Target, the UPF0235 protein DSZ28_01075 from Gammaproteobacteria (possibly one domain of it): MTSLRIKVVPGASRSEIAGWLNDRLKVRVAAVPENGKANRAVEDLLSKALGISSRQVHITAGTQSPRKTVEIEGLSLLDIKNQLGANNT

Starting binder, a nanobody: QVQLQESGGGLVQAGGSLRLSCAASGSTSSIYLMGWYRQAPGKEREFVAGILSSGRTRYADSVKGRFTISRDNDTVYLQMNSLKPEDTAVYYCAAIVRINPRTLALTDYWGQGTQVTVSS

Predicted starting complex, target first:
Amino acid sequence: MTSLRIKVVPGASRSEIAGWLNDRLKVRVAAVPENGKANRAVEDLLSKALGISSRQVHITAGTQSPRKTVEIEGLSLLDIKNQLGANNT
Amino acid sequence: QVQLQESGGGLVQAGGSLRLSCAASGSTSSIYLMGWYRQAPGKEREFVAGILSSGRTRYADSVKGRFTISRDNDTVYLQMNSLKPEDTAVYYCAAIVRINPRTLALTDYWGQGTQVTVSS
Repeated sequence: MTSLRIKVVPGASRSEIAGWLNDRLKVRVAAVPENGKANRAVEDLLSKALGISSRQVHITAGTQSPRKTVEIEGLSLLDIKNQLGANNT
Repeated sequence: QVQLQESGGGLVQAGGSLRLSCAASGSTSSIYLMGWYRQAPGKEREFVAGILSSGRTRYADSVKGRFTISRDNDTVYLQMNSLKPEDTAVYYCAAIVRINPRTLALTDYWGQGTQVTVSS
């Protein structure tokens, strides 16, 4: 299990990974306060971006907060950072 | 728009092999990941294997060591060896496409599916 810290930015036109702010991954979602749907959207986006099963991605903290912790099975933090890259361009 | 055409499914005895193919056409330059998902009756669709635009491969734990994904241009292949009855499912090709050059915004396209049946 690898803990990934994220910040969810609401009000986007689509769900997307917007880059890193220090050690925290910025994630935009279109969803607004239906917390279960927004959390599932985050898990779906991350599973697709990492190329893993959605069952390997779980929000474990911050369900009511823009600052959340996601537990990821089967990848190290280095793997996750390499795959998601710095949004450098 | 990306269109996907799968082929190669069928009926095979346990321990046998099949090779699935998926050809992508249309606007393929922005494909971020191509790969395979599967869905058995009464179960959720699950990731099987994928190849990222970087060339890196990913596999579900249940298929590691038995399945191999490869790519030739806009066609991906899934070589499935040592097949087990639990591999029985409809296999869907998927193309996950990057739609924003500055962020990782993704959309997905799906094939119609090809049945794989592994008999004991």

The site spans a target strand (Glu16 to Ala18), a helix carrying Lys48 to Leu50, the loop after it, and a second helix carrying Gln83 and Leu84. The nanobody meets it with all three CDR loops and part of its framework. Numbering is sequential along each chain, not by an antibody scheme.

All structures and binding changes here are computational predictions, not observations. Each step edits the template, the best design so far, and is compared with it.

Is the interaction with the target likely to be reinforced by Ser53Tyr in the binder's CDR2?

Result: No, it is predicted to be undermined. The serine has no steady target contact, and with tyrosine no reliable complex emerges. Lost contacts cannot explain this; the large ring may disturb the loop.

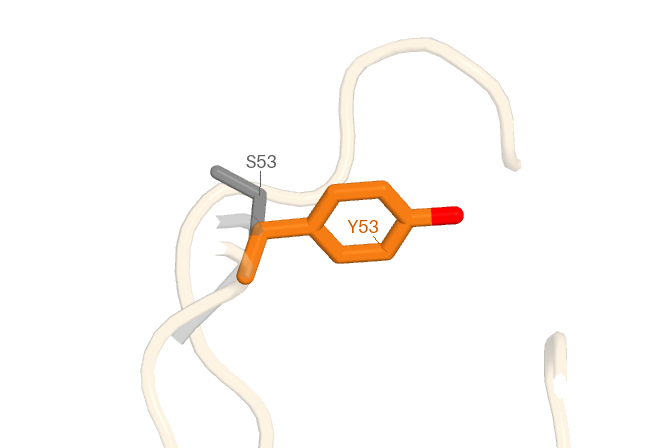
Ser53Tyr, with no target residue near enough to draw; close-ups show old side chains in gray, new ones in orange and target residues in blue. These views use one predicted model apiece and draw its polar contacts as dashes; the text goes by what most predictions agree on, which may be fewer bonds.

Weaker or stronger: the binder with Ile96Thr and Asp108Val in CDR3?

Result: Much weaker, by prediction, with no dependable binding mode. In the template, Ile96 rests against the target's Lys48 and Asp108 forms a salt bridge with it. The pair removes both hydrophobic surface and a complementary charge, so neither edit can be blamed alone.

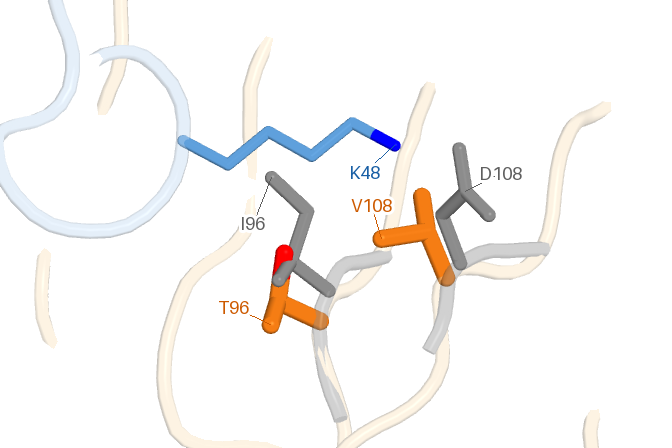
Ile96Thr and Asp108Val near target Lys48, overlaid on the template's pose.

Is Asn100Ser in CDR3 likely to hurt the interaction?

Result: No, it is predicted to help. Asparagine only grazes the target's Arg14 and Glu16, whereas serine hydrogen-bonds to Arg14, although binder Ala105 loses contact with Glu16. The shorter side chain may position its polar group better. This variant becomes the template.

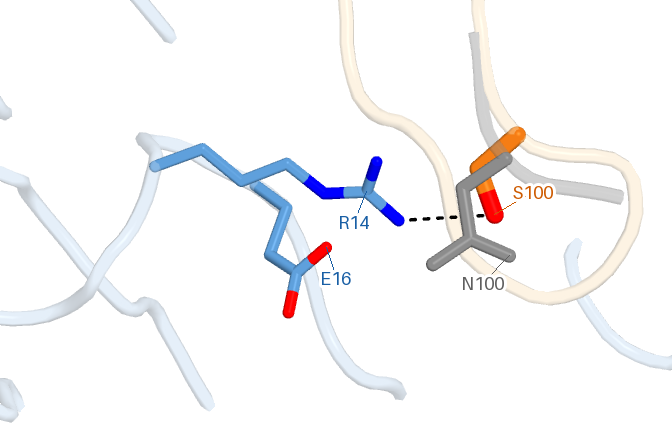
Asn100Ser beside target Arg14 and Glu16.

Estimate whether Asp108Arg improves, impairs or maintains binding.

Result: It is expected to impair binding severely, leaving no trustworthy pose. The edit replaces the salt-bridge partner of target Lys48 with a positive charge, probably turning attraction into repulsion.

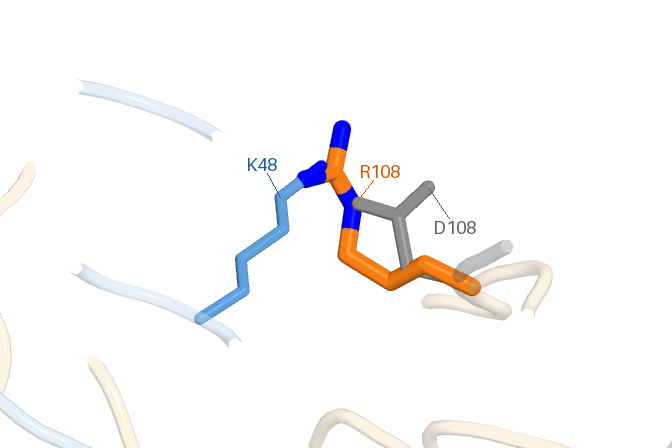
Asp108Arg near target Lys48, overlaid on the template's pose.

Is the interaction likely to be reinforced by Leu106Gly in CDR3?

Result: No, it is predicted to be badly undermined. Leucine lies against Lys48 and Ala49 on the target helix, and the glycine variant cannot be placed with confidence. Removing the side chain presumably leaves a gap and loosens the loop.

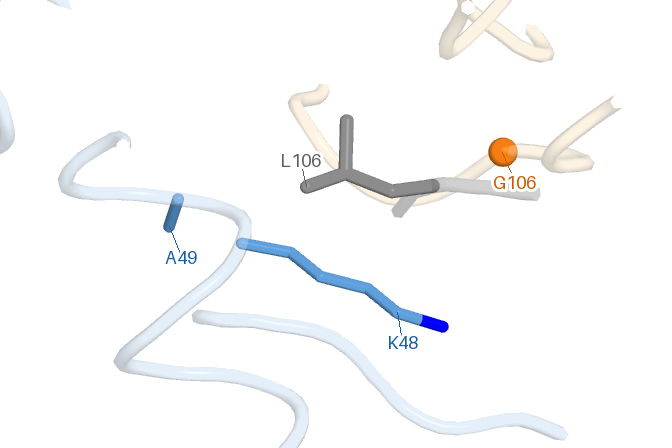
Leu106Gly near target Lys48 and Ala49, overlaid on the template's pose.

Weaker or stronger: the binder with Thr103Asp in CDR3?

Result: Predicted to be far weaker, with no reliable pose. Threonine both touches and hydrogen-bonds to the target's Glu16. Aspartate normally cannot donate that bond, and its negative charge probably repels the glutamate.

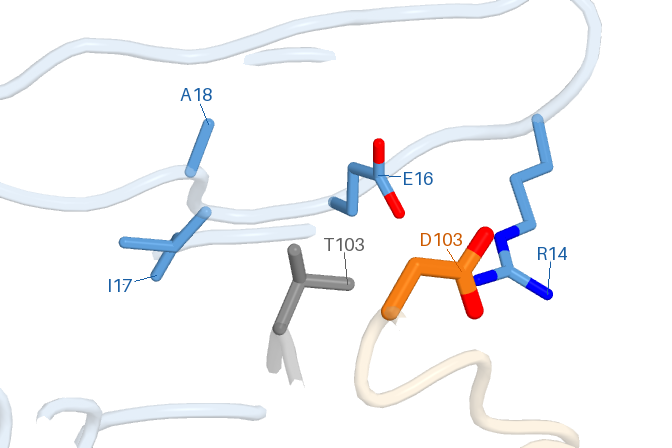
Thr103Asp near target Arg14, Glu16, Ile17 and Ala18, overlaid on the template's pose.

Is Arg58Phe in CDR2 likely to hurt the interaction?

Result: Yes, it is expected to hurt greatly, and the model finds no convincing complex. Arginine hydrogen-bonds to the backbone of target Leu50 and lies against Gly51 and Leu75. Phenylalanine offers surface but no hydrogen-bond donor, which may be what this helix end needs.

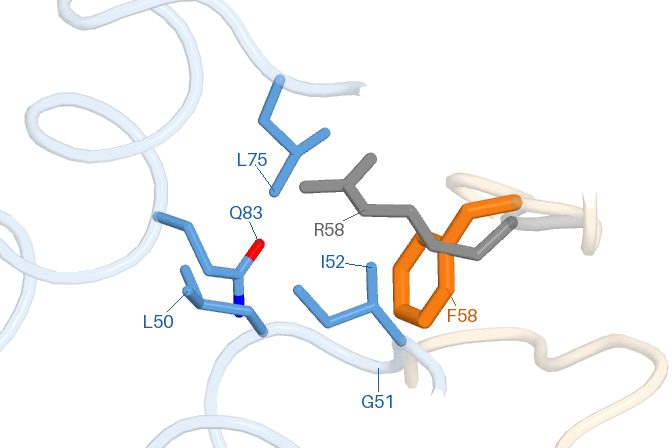
Arg58Phe near target Leu50, Gly51 and Leu75, overlaid on the template's pose.

Estimate whether Tyr32Val in CDR1, together with Ala105Tyr in CDR3, improves, impairs or maintains binding.

Result: The pair is predicted to impair it heavily, with no credible pose. Tyr32 sits against target Ala49 and hydrogen-bonds to its backbone and to Gln83, while Ala105 touches target Arg14. Valine's side chain cannot make those bonds, and a ring at 105 may crowd the target; this step cannot separate the two effects.

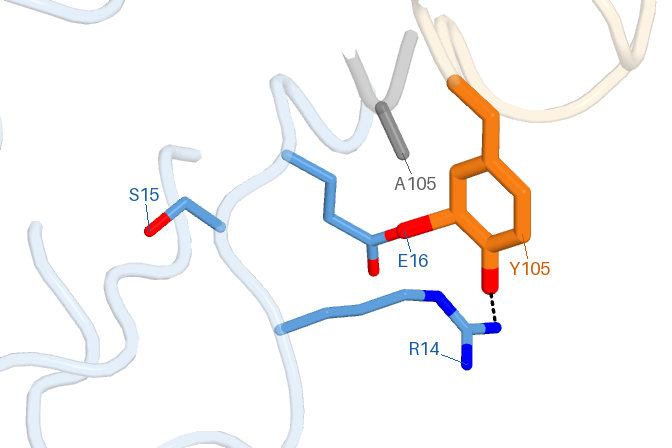
Ala105Tyr beside target Arg14, Ser15 and Glu16.

Is the interaction likely to be reinforced by Leu104Ile in CDR3?

Result: Yes, it is predicted to be reinforced. Both residues pair backbone to backbone with target Ile17 and nestle against it, but isoleucine also reaches target Leu84. Its branching near the backbone may suit both the strand pairing and this hydrophobic patch. The edit joins the template.

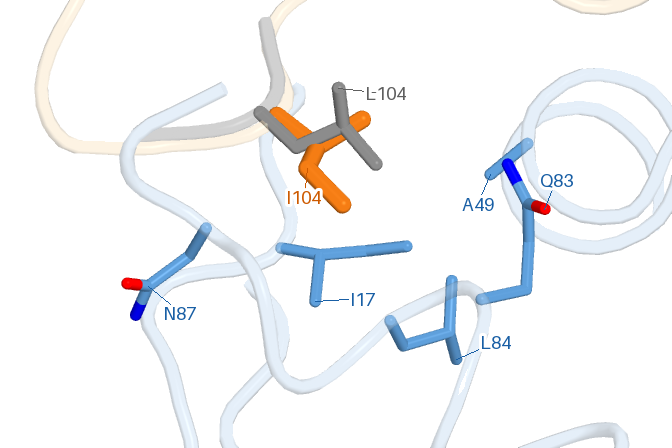
Leu104Ile among target Ile17, Ala49, Gln83 and Leu84.

Weaker or stronger: the binder with Ile96Phe and Arg102Lys in CDR3?

Result: Stronger, by prediction. Phenylalanine contacts target Lys48 as isoleucine does, and lysine, like arginine, only brushes target Asn88. Binder Leu106 loses its contact with Ala49. The ring may cover Lys48's hydrocarbon stem better, but the contacts do not explain the gain or show which edit supplies it. Both are carried forward.

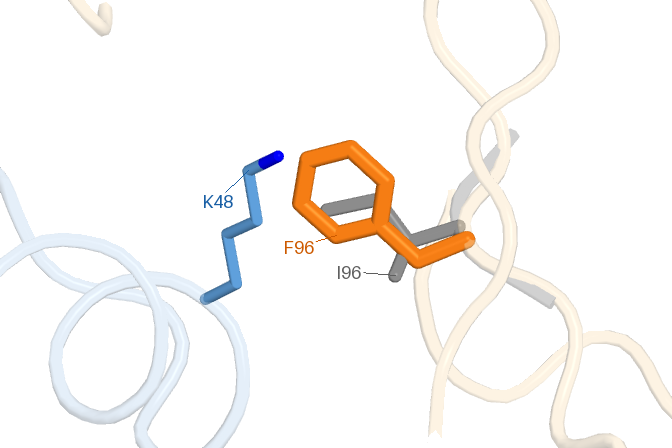
Ile96Phe beside target Lys48.

Is Ser53Tyr likely to hurt the interaction on this template?

Result: Yes, it is predicted to hurt a great deal. Neither residue makes steady target contact. Elsewhere, binder Arg58 gains contact with target Leu75 and binder Ala105 loses Arg14. These shifts hardly explain so large a drop, which may be an indirect effect of bulk in CDR2.

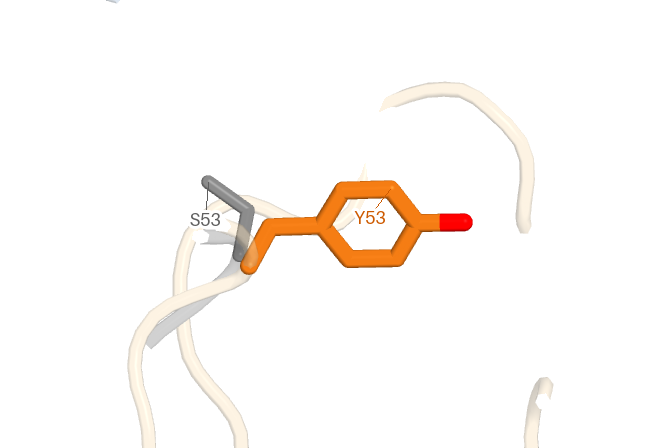
Ser53Tyr, with no target residue within drawing range.

Estimate whether Leu52Gln in CDR2, together with Phe96Asp, improves, impairs or maintains binding.

Result: Severe impairment is expected, and no dependable pose is found. Binder Leu52 rests on target Gln83, and Phe96 on Lys48. Both hydrophobic contacts become polar at once, so blame cannot be divided. Any attraction between the new aspartate and Lys48 seems too little to rescue the pair.

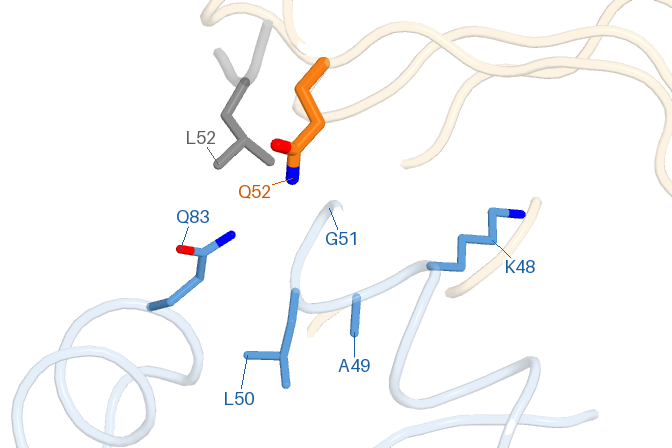
Leu52Gln near target Lys48 to Gly51 and Gln83.

Is the interaction likely to be reinforced by Ser54Asn in CDR2?

Result: No, it is predicted to stay about the same. Serine has no lasting target contact, while asparagine hydrogen-bonds to target Gln83. The new bond may merely replace bonds to water. The template keeps serine.

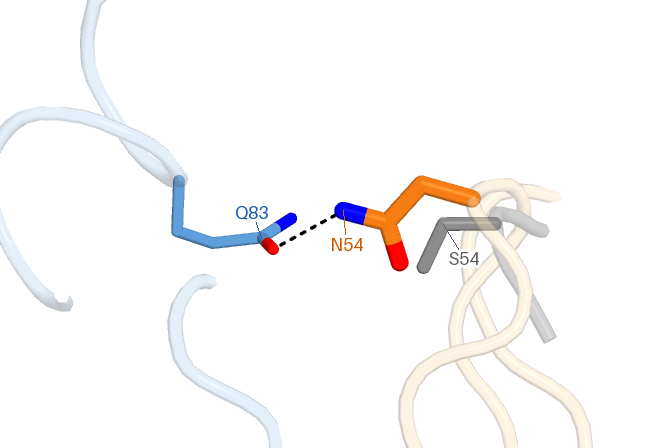
Ser54Asn beside target Gln83.

Weaker or stronger: the binder with Ser53Tyr and Lys102Val?

Result: Predicted to be much weaker, without a reliable complex. Binder Ser53 has no steady contact and Lys102 only skims target Asn88, so contacts explain little. Ser53Tyr is already very costly alone on this template, leaving the effect of Lys102Val unknown.

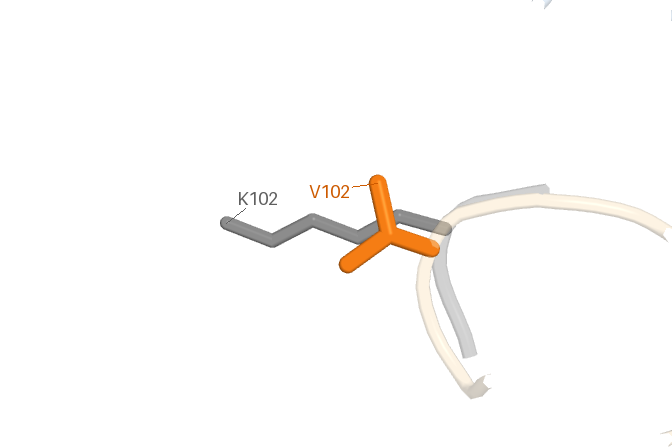
Lys102Val, with no target residue close enough to show.

Is Leu106Val likely to hurt the interaction?

Result: Yes, a large loss is predicted, with no trustworthy pose. Leucine lies against target Lys48. Valine is also hydrophobic, but shorter; taken with the glycine result, this suggests that the position needs leucine's reach.

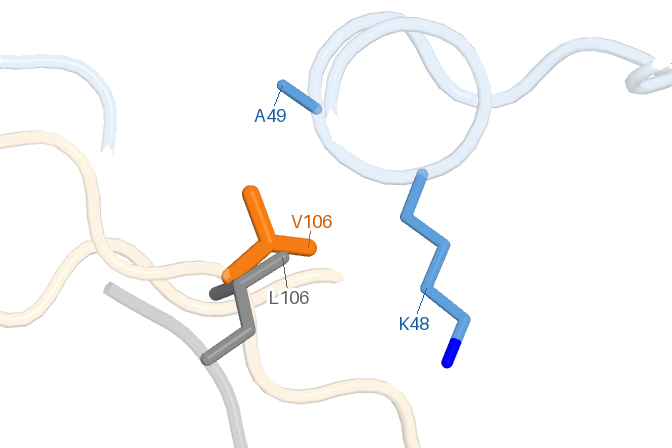
Leu106Val beside target Lys48 and Ala49.

Estimate whether Phe96Trp improves, impairs or maintains binding.

Result: It is expected to impair binding sharply. Tryptophan still contacts target Lys48, and binder Leu33 and Arg58 gain contacts with target Gly51 and Leu75, respectively. However, the salt bridge between Asp108 and Lys48 disappears. The larger ring may push that pair apart.

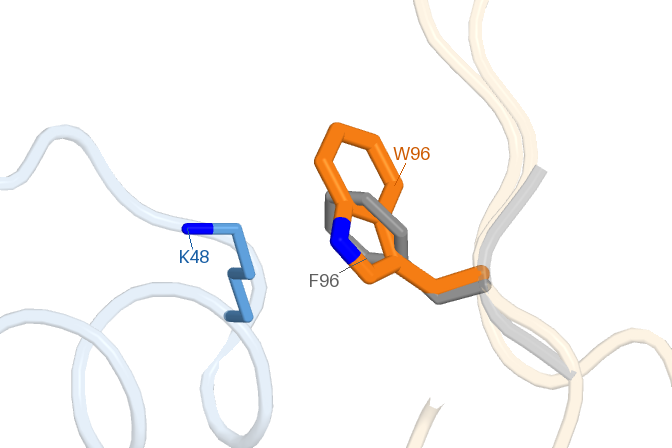
Phe96Trp beside target Lys48.

Is the interaction likely to be reinforced by Tyr32Val alone?

Result: No, it is predicted to be gravely undermined, and no convincing pose remains. Valine is probably too short to cover target Ala49 and lacks the hydroxyl for bonding to its backbone and to Gln83. This edit could account for the earlier loss with Ala105Tyr, whose own effect stays unresolved.

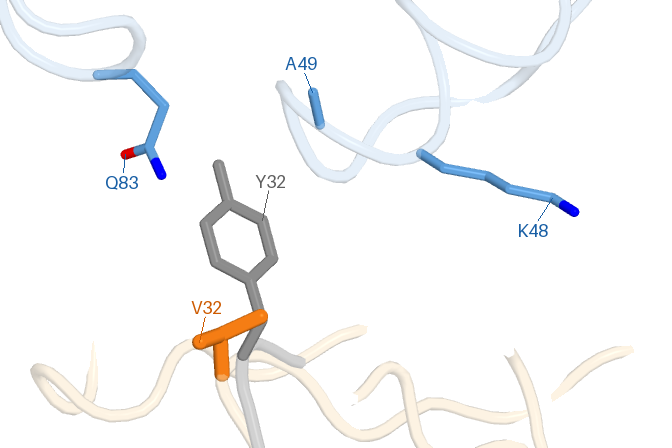
Tyr32Val near target Lys48, Ala49 and Gln83, overlaid on the template's pose.

Weaker or stronger: the binder with Ile104Leu?

Result: Weaker, by prediction. The backbone bond to target Ile17 persists, but leucine leans on Ile17 and Ala49 and gives up isoleucine's contact with Leu84. Both directions of this swap thus suggest that reaching Leu84 matters. Isoleucine stays.

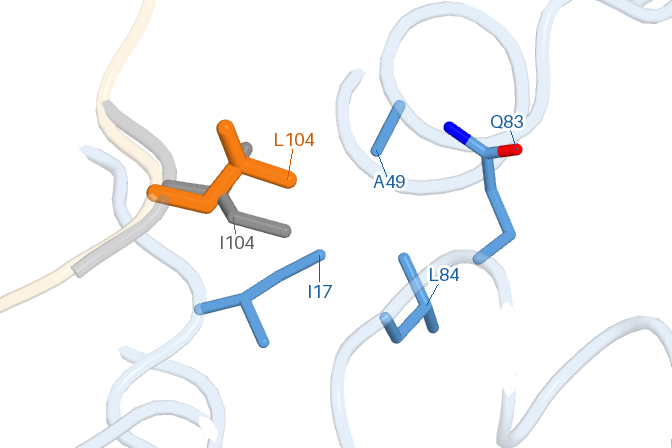
Ile104Leu among target Ile17, Ala49, Gln83 and Leu84.

The best design carries Ile96Phe, Asn100Ser, Arg102Lys and Leu104Ile. It is predicted to bind far better than the starting nanobody, through a confidently modelled interface.

Final sequence: QVQLQESGGGLVQAGGSLRLSCAASGSTSSIYLMGWYRQAPGKEREFVAGILSSGRTRYADSVKGRFTISRDNDTVYLQMNSLKPEDTAVYYCAAFVRISPKTIALTDYWGQGTQVTVSS

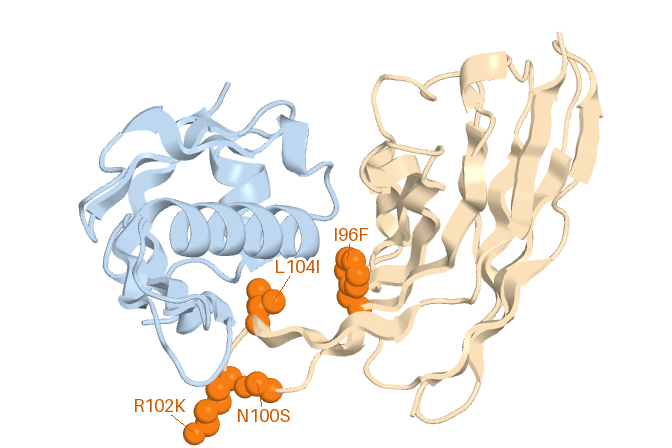
The final complex, with the target in pale blue, the binder in pale orange and side chains that differ from the start as orange spheres.

Around target Lys48, the predictions favor a negative charge at binder position 108, leucine at 106, and a hydrophobic side chain at 96, where phenylalanine fits but tryptophan appears too large. Along the target strand, they favor a neutral hydrogen-bond donor at 103 facing Glu16, and isoleucine at 104, pairing with Ile17 and reaching Leu84. Serine is preferred to asparagine at 100, near Arg14. At the helix end, they favor long side chains that can bond to the target backbone: Tyr32 for Ala49 and Arg58 for Leu50.

The final model also has binder Leu52 against Gln83, framework Phe47 against the target's Gly51 to Ser53 loop, and framework Glu44 in a salt bridge with target Arg40, though none is tested alone. The predictions argue against like charges facing Lys48 or Glu16, smaller side chains at 32 or 106, phenylalanine at 58, and tyrosine at binder position 53, even though that position makes no steady contact with the target.